# Antibody replacements against a bacterial plasmid stabilization protein

The surface this antibody covers is a largely helical face of a bacterial plasmid stabilization protein, where lysines and glutamates lie beside hydrophobic side chains. Every structure and binding outcome here comes from computation, not experiment.

Target: MKIEIRSSLLKDIKKIQKAQKLRLEEVYLSLKECEEIAQIPNIKKLKGFENFYRIRIGDYRLGLAIEDDMVILLHFLHRKDIYKFFP

Starting antibody Fv: VH: EVQLLESGPELVRLGASVKVSCKASGYTFTSHDMYWVKQSHGKSLEWIGYIFPGNGDTSYNQKFKGKATLTVDKSSSTAFMHLNSLTSEDSAVYYCARDDFELFKNHFEYYWGQGTSVTVSS VL: DIVMTQAAPSVPVTPGESVSISCRSSKSYPYRNRLINLYWFLQRPGQSPQLLIYRVSNRYSGVPDRFSGSGSGTAFTLRISKVEAEDVGVYYCMQDTHEPYTFGGGTKLDVK

Predicted structure:
């Protein structure tokens, strides 16, 4: 799938320990290789939103949107923090 | 520029303790792991553990649990390694090192301190 | 623990010749090989280690193109073409995908 990385994600990951960045990278590569978003483990659509999803990565959450067949990566934050900023 | 400045050489007695410091500059101290590595004379490098200054998380090589304790002082951007109950086996050069992984750029960096020689005398 | 093995403790070389340094991991690493976090460091006499290669084959900034890395699975190689006198030192492979992070035993490049 085609992926766009927003500046909000780049800002989030500057504060994230390398081990979590490596886990995020693994998911990112899986997103690039997959044909359909539903194939990704631990993905959920956000209730009340048409095109927003989150992927669980340990204690962290990857917030994303899908627009015009593009996956837009928006936030990567600890589960306790992500919903303060996402969607 | 990134710089890691370690404390000077230590000559210490058997059974004593030593604390090695590593002063960091040129980057956001709380955003990167600080690694500690042991190099005994004539031997390879051994990873001791890391500390993540942002939240204080540590991880230790099982070989060094109980021997080494890693701490930080965020206000001075300084990492510390405390070695207890010193034996001749602890005589080595000790390095601090900082990695940096730039996700999406497929880029890694490693910066090393100059090393601290610890000599345990009988 | 993941054991990193450098079978040759020393390799003699004449300046201008090429040399290869081998590193073998005790397990295929990482499994499914998408994220191979293997490094090569050089430690010159009296100096701290310095990064040469990251993720098997990527040269670190400022490292001459005579240094190259390759490998997959359990077998990895650092190649040095047109060896120069300044290349003297000990070369270490290292993995940081699984804790404890582990180094190979080192290979001394013995430049005649």
């Amino acid at each position: 799938m085609k992926i766009e990385i927003r500046s909000s994600l780049l800002k989030d990951i500057k504060k994230i320990q390398k081990a979590q960045k490596l886990r995020l990278e693994e998911v990112y590569l899986s997103l690039k290789e997959c044909e359909e978003i539903a194939q990704i483990p631990n993905i959920k659509k956000l209730k009340g939103f048409e095109n927003f999803y989150r992927i669980r990565i340990g204690d962290y959450r990857l917030g994303l949107a899908i627009e015009d067949d593009m996956v837009i990566l928006l936030h990567f934050l600890h589960r306790k923090d992500i919903y303060k900023f996402f969607p | 520029e990134v710089q890691l400045l370690e404390s000077g050489p230590e000559l210490v007695r058997l059974g004593a303790s030593v604390k090695v410091s590593c002063k960091a500059s040129g980057y956001t101290f709380t955003s990167h792991d600080m690694y500690w590595v042991k190099q005994s004379h004539g031997k390879s490098l051994e990873w001791i553990g890391y500390i993540f200054p942002g939240n204080g998380d540590t991880s230790y090589n099982q070989k060094f649990k109980g021997k080494a304790t890693l701490t930080v002082d965020k206000s001075s951007s300084t990492a510390f390694m405390h070695l207890n109950s010193l034996t001749s086996e602890d005589s080595a050069v000790y390095y601090c090192a900082r990695d940096d992984f730039e996700l999406f750029k497929n880029h890694f960096e490693y910066y090393w301190g100059q090393g601290t020689s610890v000599t345990v005398s009988s | 623990d993941i054991v990193m093995t450098q079978a040759a403790p020393s390799v003699p070389v004449t300046p201008g010749e090429s040399v290869s340094i081998s590193c073998r991991s005790s397990k295929s690493y990482p499994y499914r090989n998408r994220l191979i976090n293997l490094y090569w460091f050089l430690q010159r006499p009296g100096q701290s280690p310095q990064l040469l290669i990251y993720r098997v084959s990527n040269r670190y900034s400022g490292v001459p193109d005579r240094f190259s890395g390759s490998g997959s699975g359990t077998a990895f190689t650092l190649r040095i073409s047109k060896v120069e006198a300044e290349d003297v030192g000990v070369y270490y492979c290292m993995q940081d995908t699984h804790e404890p992070y582990t180094f190979g035993g080192g290979t001394k490049l013995d430049v005649k």

Numbering is sequential along each chain. Antibody residues are marked heavy or light; unmarked residues are the target's.

At the start, heavy F101, L103 and F104 of CDR-H3 lie against the helices. Heavy D99 and light D96 form salt bridges with K18, and light R55 with E25.

## Light R34W

Is light R34W predicted to hold the target as well as before? No, less well. Neither side chain at this CDR-L1 position keeps a steady contact. Light R32 gains a salt bridge to E33, but heavy F101 loses its packing on K18 and heavy F104 on L10, suggesting an indirect cost.

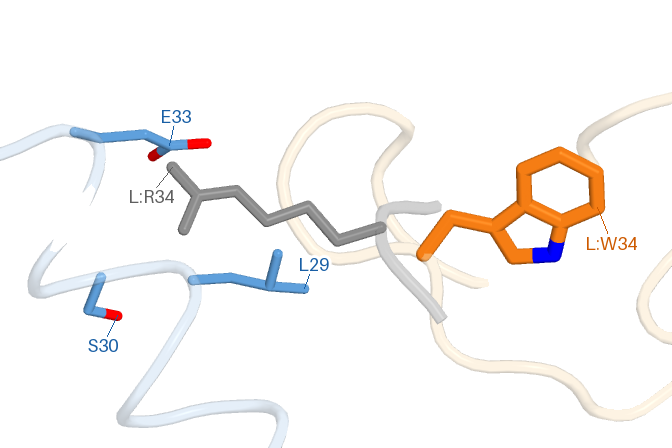
Light R34W near L29, S30 and E33, with the old side chain gray, the new one orange and target residues blue. The close-ups each come from a single predicted structure, whose polar contacts are dashed; the description keeps to bonds found in a majority of the models.

## Heavy F101V + light L35K

Is this design a stronger or weaker predicted binder than the running best? Weaker. Heavy V101 keeps K18 and a backbone hydrogen bond to K21, but loses the ring's packing on K21, L22 and E25. Light 35 has no steady contact either way. Lost packing may matter, though neither replacement is isolated.

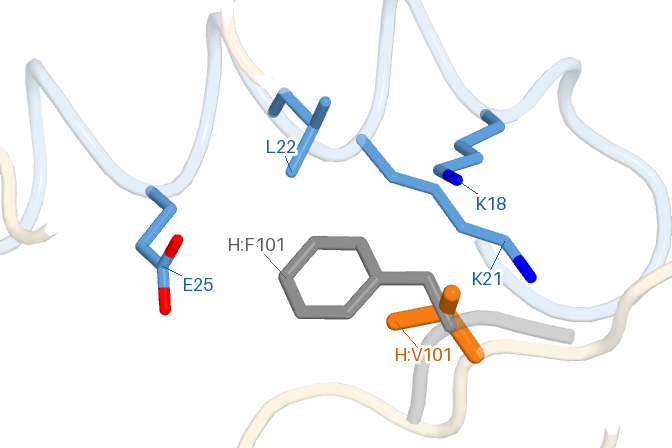
Heavy F101V with K18, K21, L22 and E25.

## Heavy D57N

Does heavy D57N improve predicted binding, or is it a liability? It improves binding and becomes the running best. This CDR-H2 position loses its negative charge but only grazes Q17 before and after, so contacts do not explain the gain.

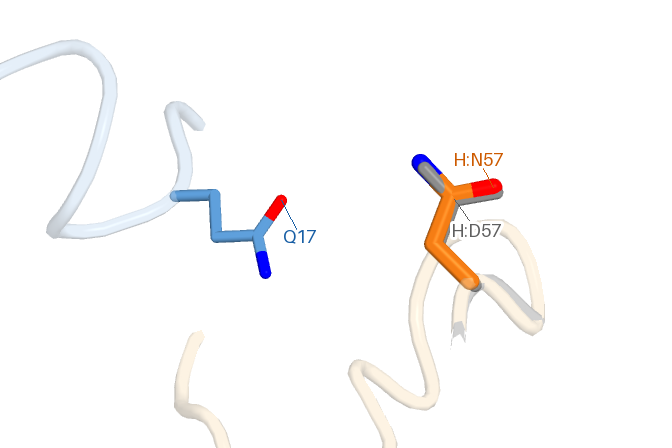
Heavy D57N beside Q17.

## Heavy L103Y + light L35V + light N37P + light D96L

Does this design still hold on as well in the model? No, far less well, and it cannot be placed reliably. Heavy L103 had fitted against I13, K21, L24 and E25, light L35 against L29, and light N37 near L22. Crowding by tyrosine, backbone strain from proline or losing light D96's salt bridge could each contribute.

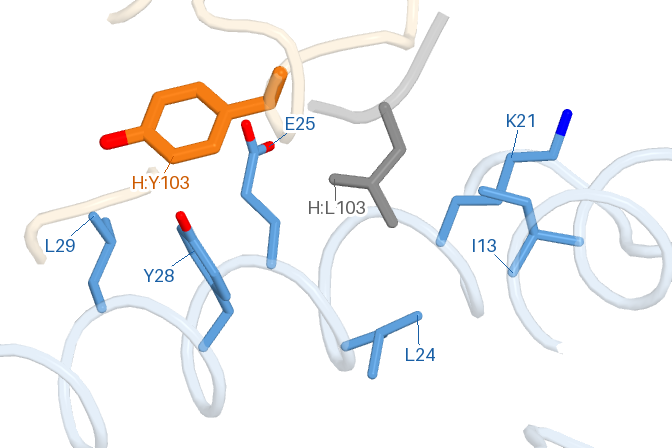
Heavy L103Y with I13, K21, L24 and E25.

## Heavy D33E + heavy F101V + light L35K + light N37Q

Is predicted binding stronger or weaker here? Neither; it is about on par, and the running best stays. The longer heavy E33 keeps Q17 and reaches K18, including its backbone, while light Q37 rests on L22. Heavy V101 gives up K21, and light K35 loses L29. Gains and losses may cancel.

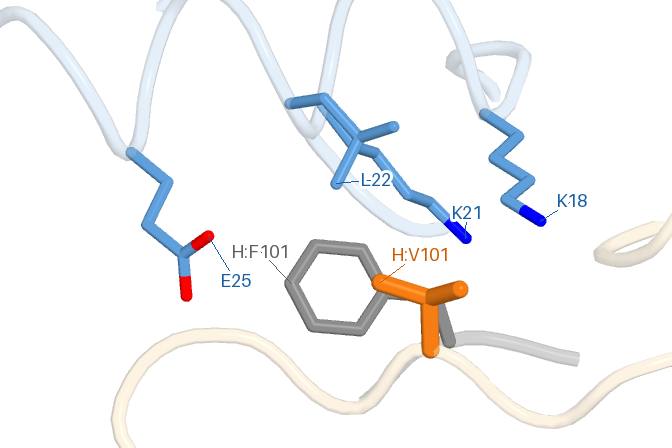
Heavy F101V with K18, K21, L22 and E25.

## Light D96F

Does light D96F help or hurt predicted binding? It hurts. The CDR-L3 salt bridge to K18 becomes simple packing. A ring can lie along lysine's carbon chain but offers no opposite charge, which probably explains the loss.

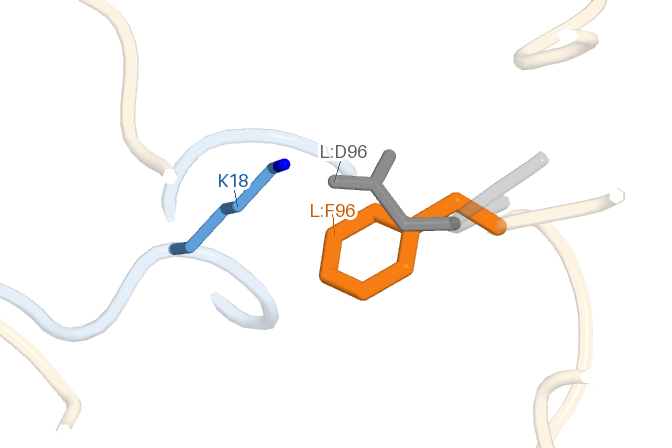
Light D96F beside K18.

## Heavy Y35R + heavy F52L + heavy F104Y + light D96E

Is this design expected to grip as well as before? No, far less well, with no dependable pose. Heavy R35 puts a positive charge where tyrosine hydrogen-bonded to K18, and heavy L52 removes a ring from Q17. Heavy Y104 brings a hydroxyl to the hydrophobic patch of I5, L9, L10, I13 and Y28, while light E96 lengthens K18's partner. Any could be responsible.

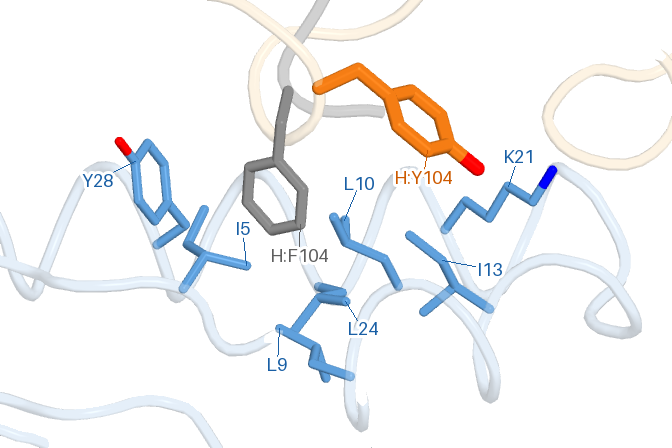
Heavy F104Y among I5, L9, L10, I13 and Y28.

## Heavy N57S + heavy F104Y + heavy F108Y + light D96Y

Is this a stronger or weaker binder in the model? Far weaker, and its placement is uncertain. Heavy N57 and F108 had only brushed Q17 and K18, respectively. Likelier causes are a polar hydroxyl in heavy F104's patch and the loss of light D96's charge.

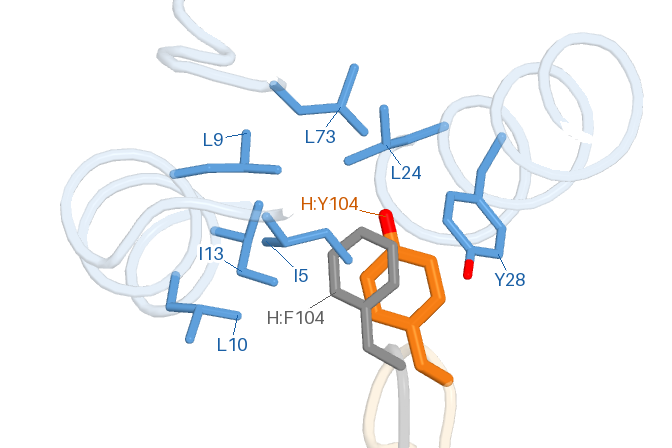
Heavy F104Y among I5, L9, L10, I13 and Y28.

## Heavy Y50R + heavy D99K + heavy L103S + light D96Y

Are these replacements a predicted improvement or a liability? A liability. The acids that paired with K18 are gone, and little heavy S103 merely skims E25 where leucine packed broadly. The antibody adopts a different pose, with heavy R50 against K2, plausibly because its anchors are missing.

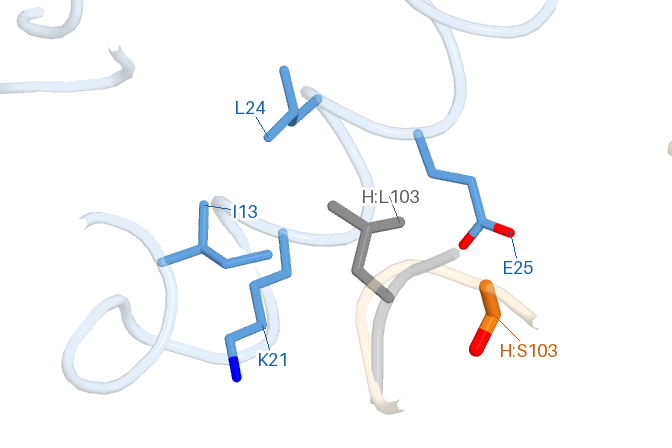
Heavy L103S with I13, K21, L24 and E25.

## Heavy F101Y + light N37Y

Does the modelled hold stay as firm with this pair? No, it loosens. Both tyrosines hydrogen-bond to E25, and light Y37 lies on L22, but heavy 101 stops packing on K18, K21 and L22. The new polar contacts apparently do not compensate.

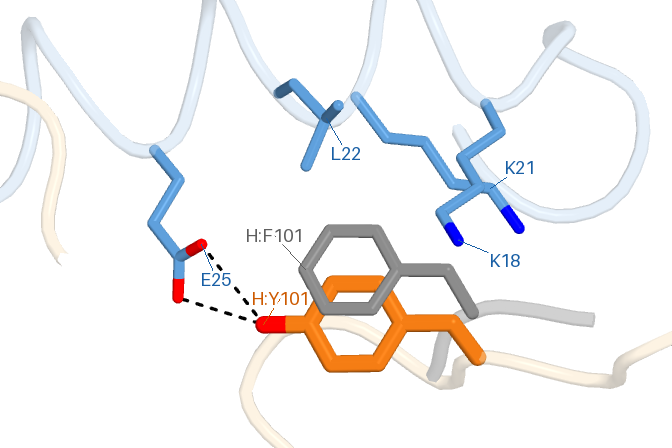
Heavy F101Y with K18, K21, L22 and E25.

## Light N37V

Is light N37V predicted to bind more strongly or more weakly? Far more weakly, with no trustworthy pose. The asparagine hardly met L22, so direct contacts cannot account for this. Branched, nonpolar valine may disturb the shape of CDR-L1.

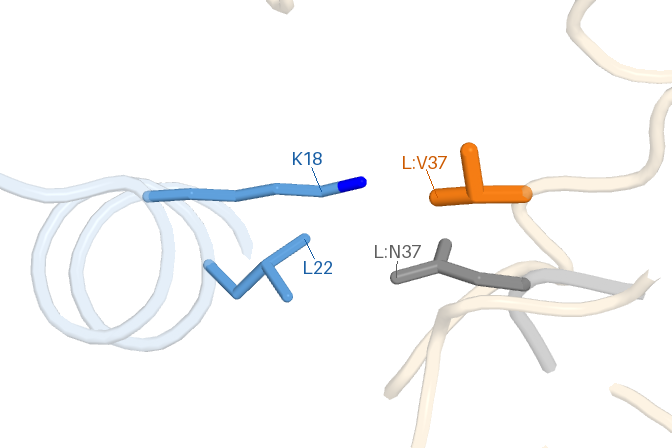
Light N37V near K18 and L22.

## Heavy Y110E + light Y39S

Does this pair improve or harm computed binding? Neither; it is roughly neutral and is not kept. Both tyrosines sat at the fringe of K18, and their successors make no steady contact, so there was probably little to lose.

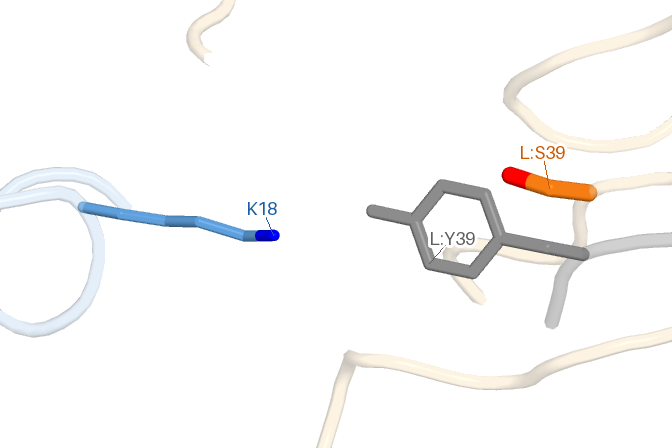
Light Y39S near K18.

## Light N37S

Is light N37S expected to hold on as well as the running best? No, less well. Serine loses the faint touch on L22, and heavy F101's backbone hydrogen bond to K21 disappears, although light R32 gains a salt bridge to E33. Light 37 may help position the surrounding loops.

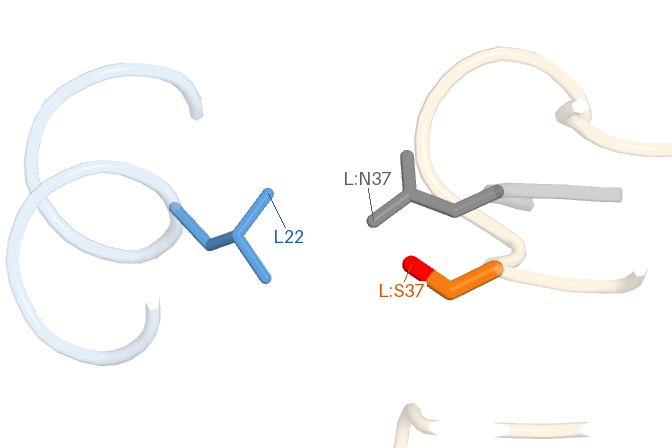
Light N37S near L22.

## Heavy S31Y + heavy D33E + heavy D100Y + light N33F

Is the predicted binding of this design stronger or weaker? Stronger, making it the running best. Heavy Y31 lies against K14 and K15, which serine scarcely reached; rings suit lysine's long carbon chain. Heavy E33 trades a hydrogen bond to Q17 for one to K18's backbone, light F33 covers L29 and E33, and heavy Y100 grazes K21. Broader coverage probably helps, but the credit cannot be divided.

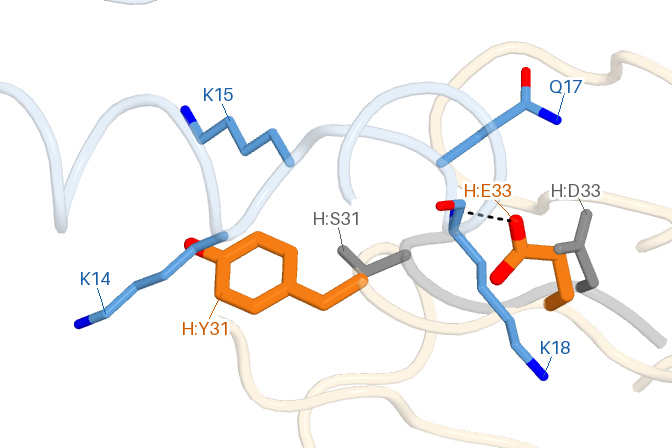
Heavy D33E + heavy S31Y with K14, K15, Q17 and K18.

## Heavy H32N + heavy F101I + heavy L103I + heavy H107Y

Do these replacements help or hinder in the prediction? They help, and all are carried forward. Heavy I101 retains only K18, heavy I103 exchanges I13 for K21, and heavy 32 and 107 still have no steady contact. Elsewhere, heavy N55 hydrogen-bonds to Q17, and light R34 reaches L29 and E33. The benefit may come from this resettling.

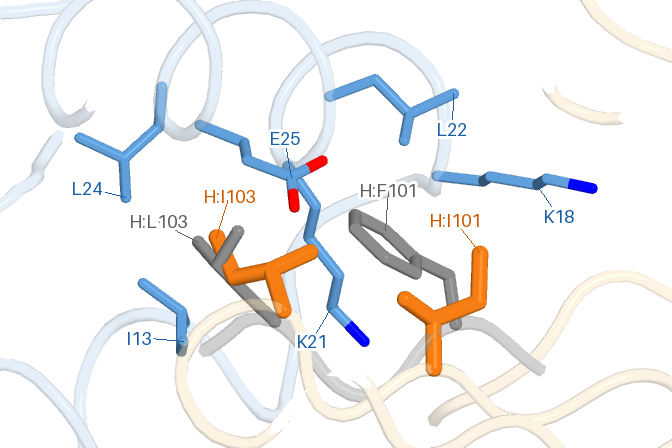
Heavy L103I + heavy F101I with I13, K18, K21, L22, L24 and E25.

## Heavy K105T + light F33Q

Does this design hold on as well in the model? Yes, even better, and it becomes the running best. Neither new residue makes steady contact, and light F33 had by now only brushed E26. Light R32 settles on L29, and light R34 switches its salt bridge from E33 to E25, so the gain looks indirect.

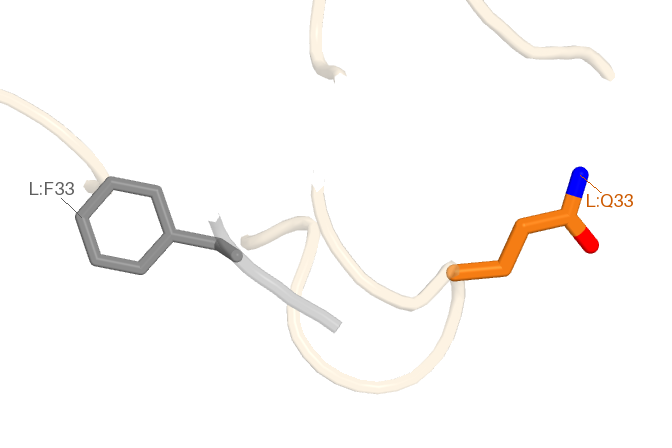
Light F33Q, with the old binder laid onto the new pose and no target residue close enough to draw.

## Light R34E + light D96P

Is this pair a stronger or weaker predicted binder? Weaker, so it is not kept. Light E34 still rests on L29 but loses the salt bridge to E25 and puts a like charge near target E33. Light P96 offers K18 a backbone hydrogen bond in place of a salt bridge. Both changes plausibly spoil the charge match.

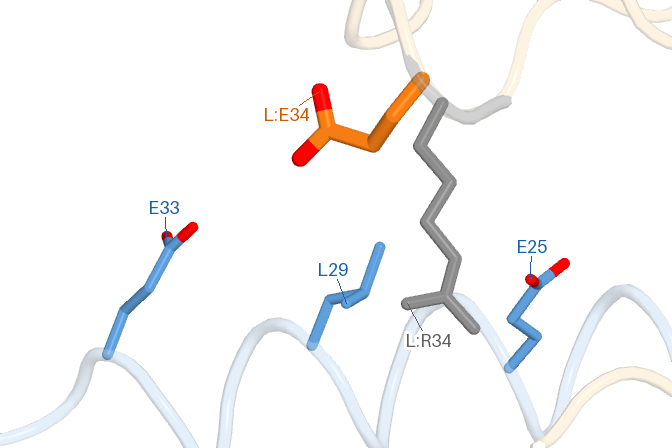
Light R34E with E25, L29 and E33.

## What does this target want from a binder?

The best design overall is the one completed by heavy K105T + light F33Q. It has a confidently modelled interface and is predicted to bind far better than the start.

Final sequence: VH: EVQLLESGPELVRLGASVKVSCKASGYTFTYNEMYWVKQSHGKSLEWIGYIFPGNGNTSYNQKFKGKATLTVDKSSSTAFMHLNSLTSEDSAVYYCARDYIEIFTNYFEYYWGQGTSVTVSS VL: DIVMTQAAPSVPVTPGESVSISCRSSKSYPYRQRLINLYWFLQRPGQSPQLLIYRVSNRYSGVPDRFSGSGSGTAFTLRISKVEAEDVGVYYCMQDTHEPYTFGGGTKLDVK

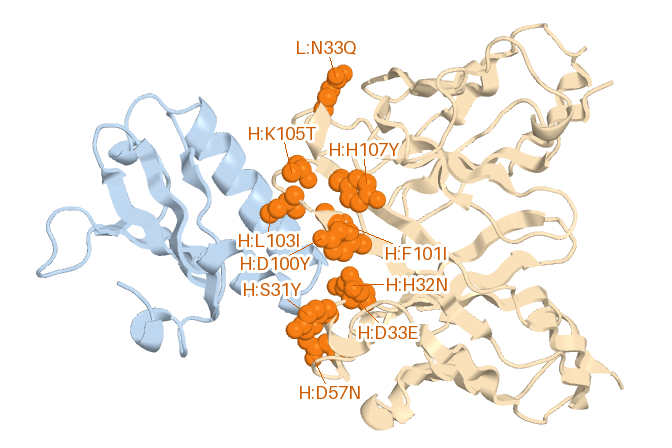
The final complex, with the target pale blue, the binder pale orange and side chains that differ from the start as orange spheres.

The predictions favor acids around K18, at heavy 99 and light 96, with heavy E33 reaching its backbone. Arginines at light 32, 34 and 55 suit the acidic E25 and E33. Hydrophobic side chains fill the middle: phenylalanine at heavy 104 against I5, L9, L10, I13 and Y28, and isoleucines at heavy 101 and 103. Heavy Y31 covers K14 and K15, asparagines at heavy 55 and 57 hydrogen-bond to Q17, and light L35 rests on E25, E26 and L29. Of the retained replacements, only heavy D57N was tried alone.

The predictions argue against replacing light D96 or R34, and against valine or serine at light 37, despite that position's slight contact. Tyrosine at heavy 104 also looks best avoided, though it appeared only alongside other replacements, including ones at light 96.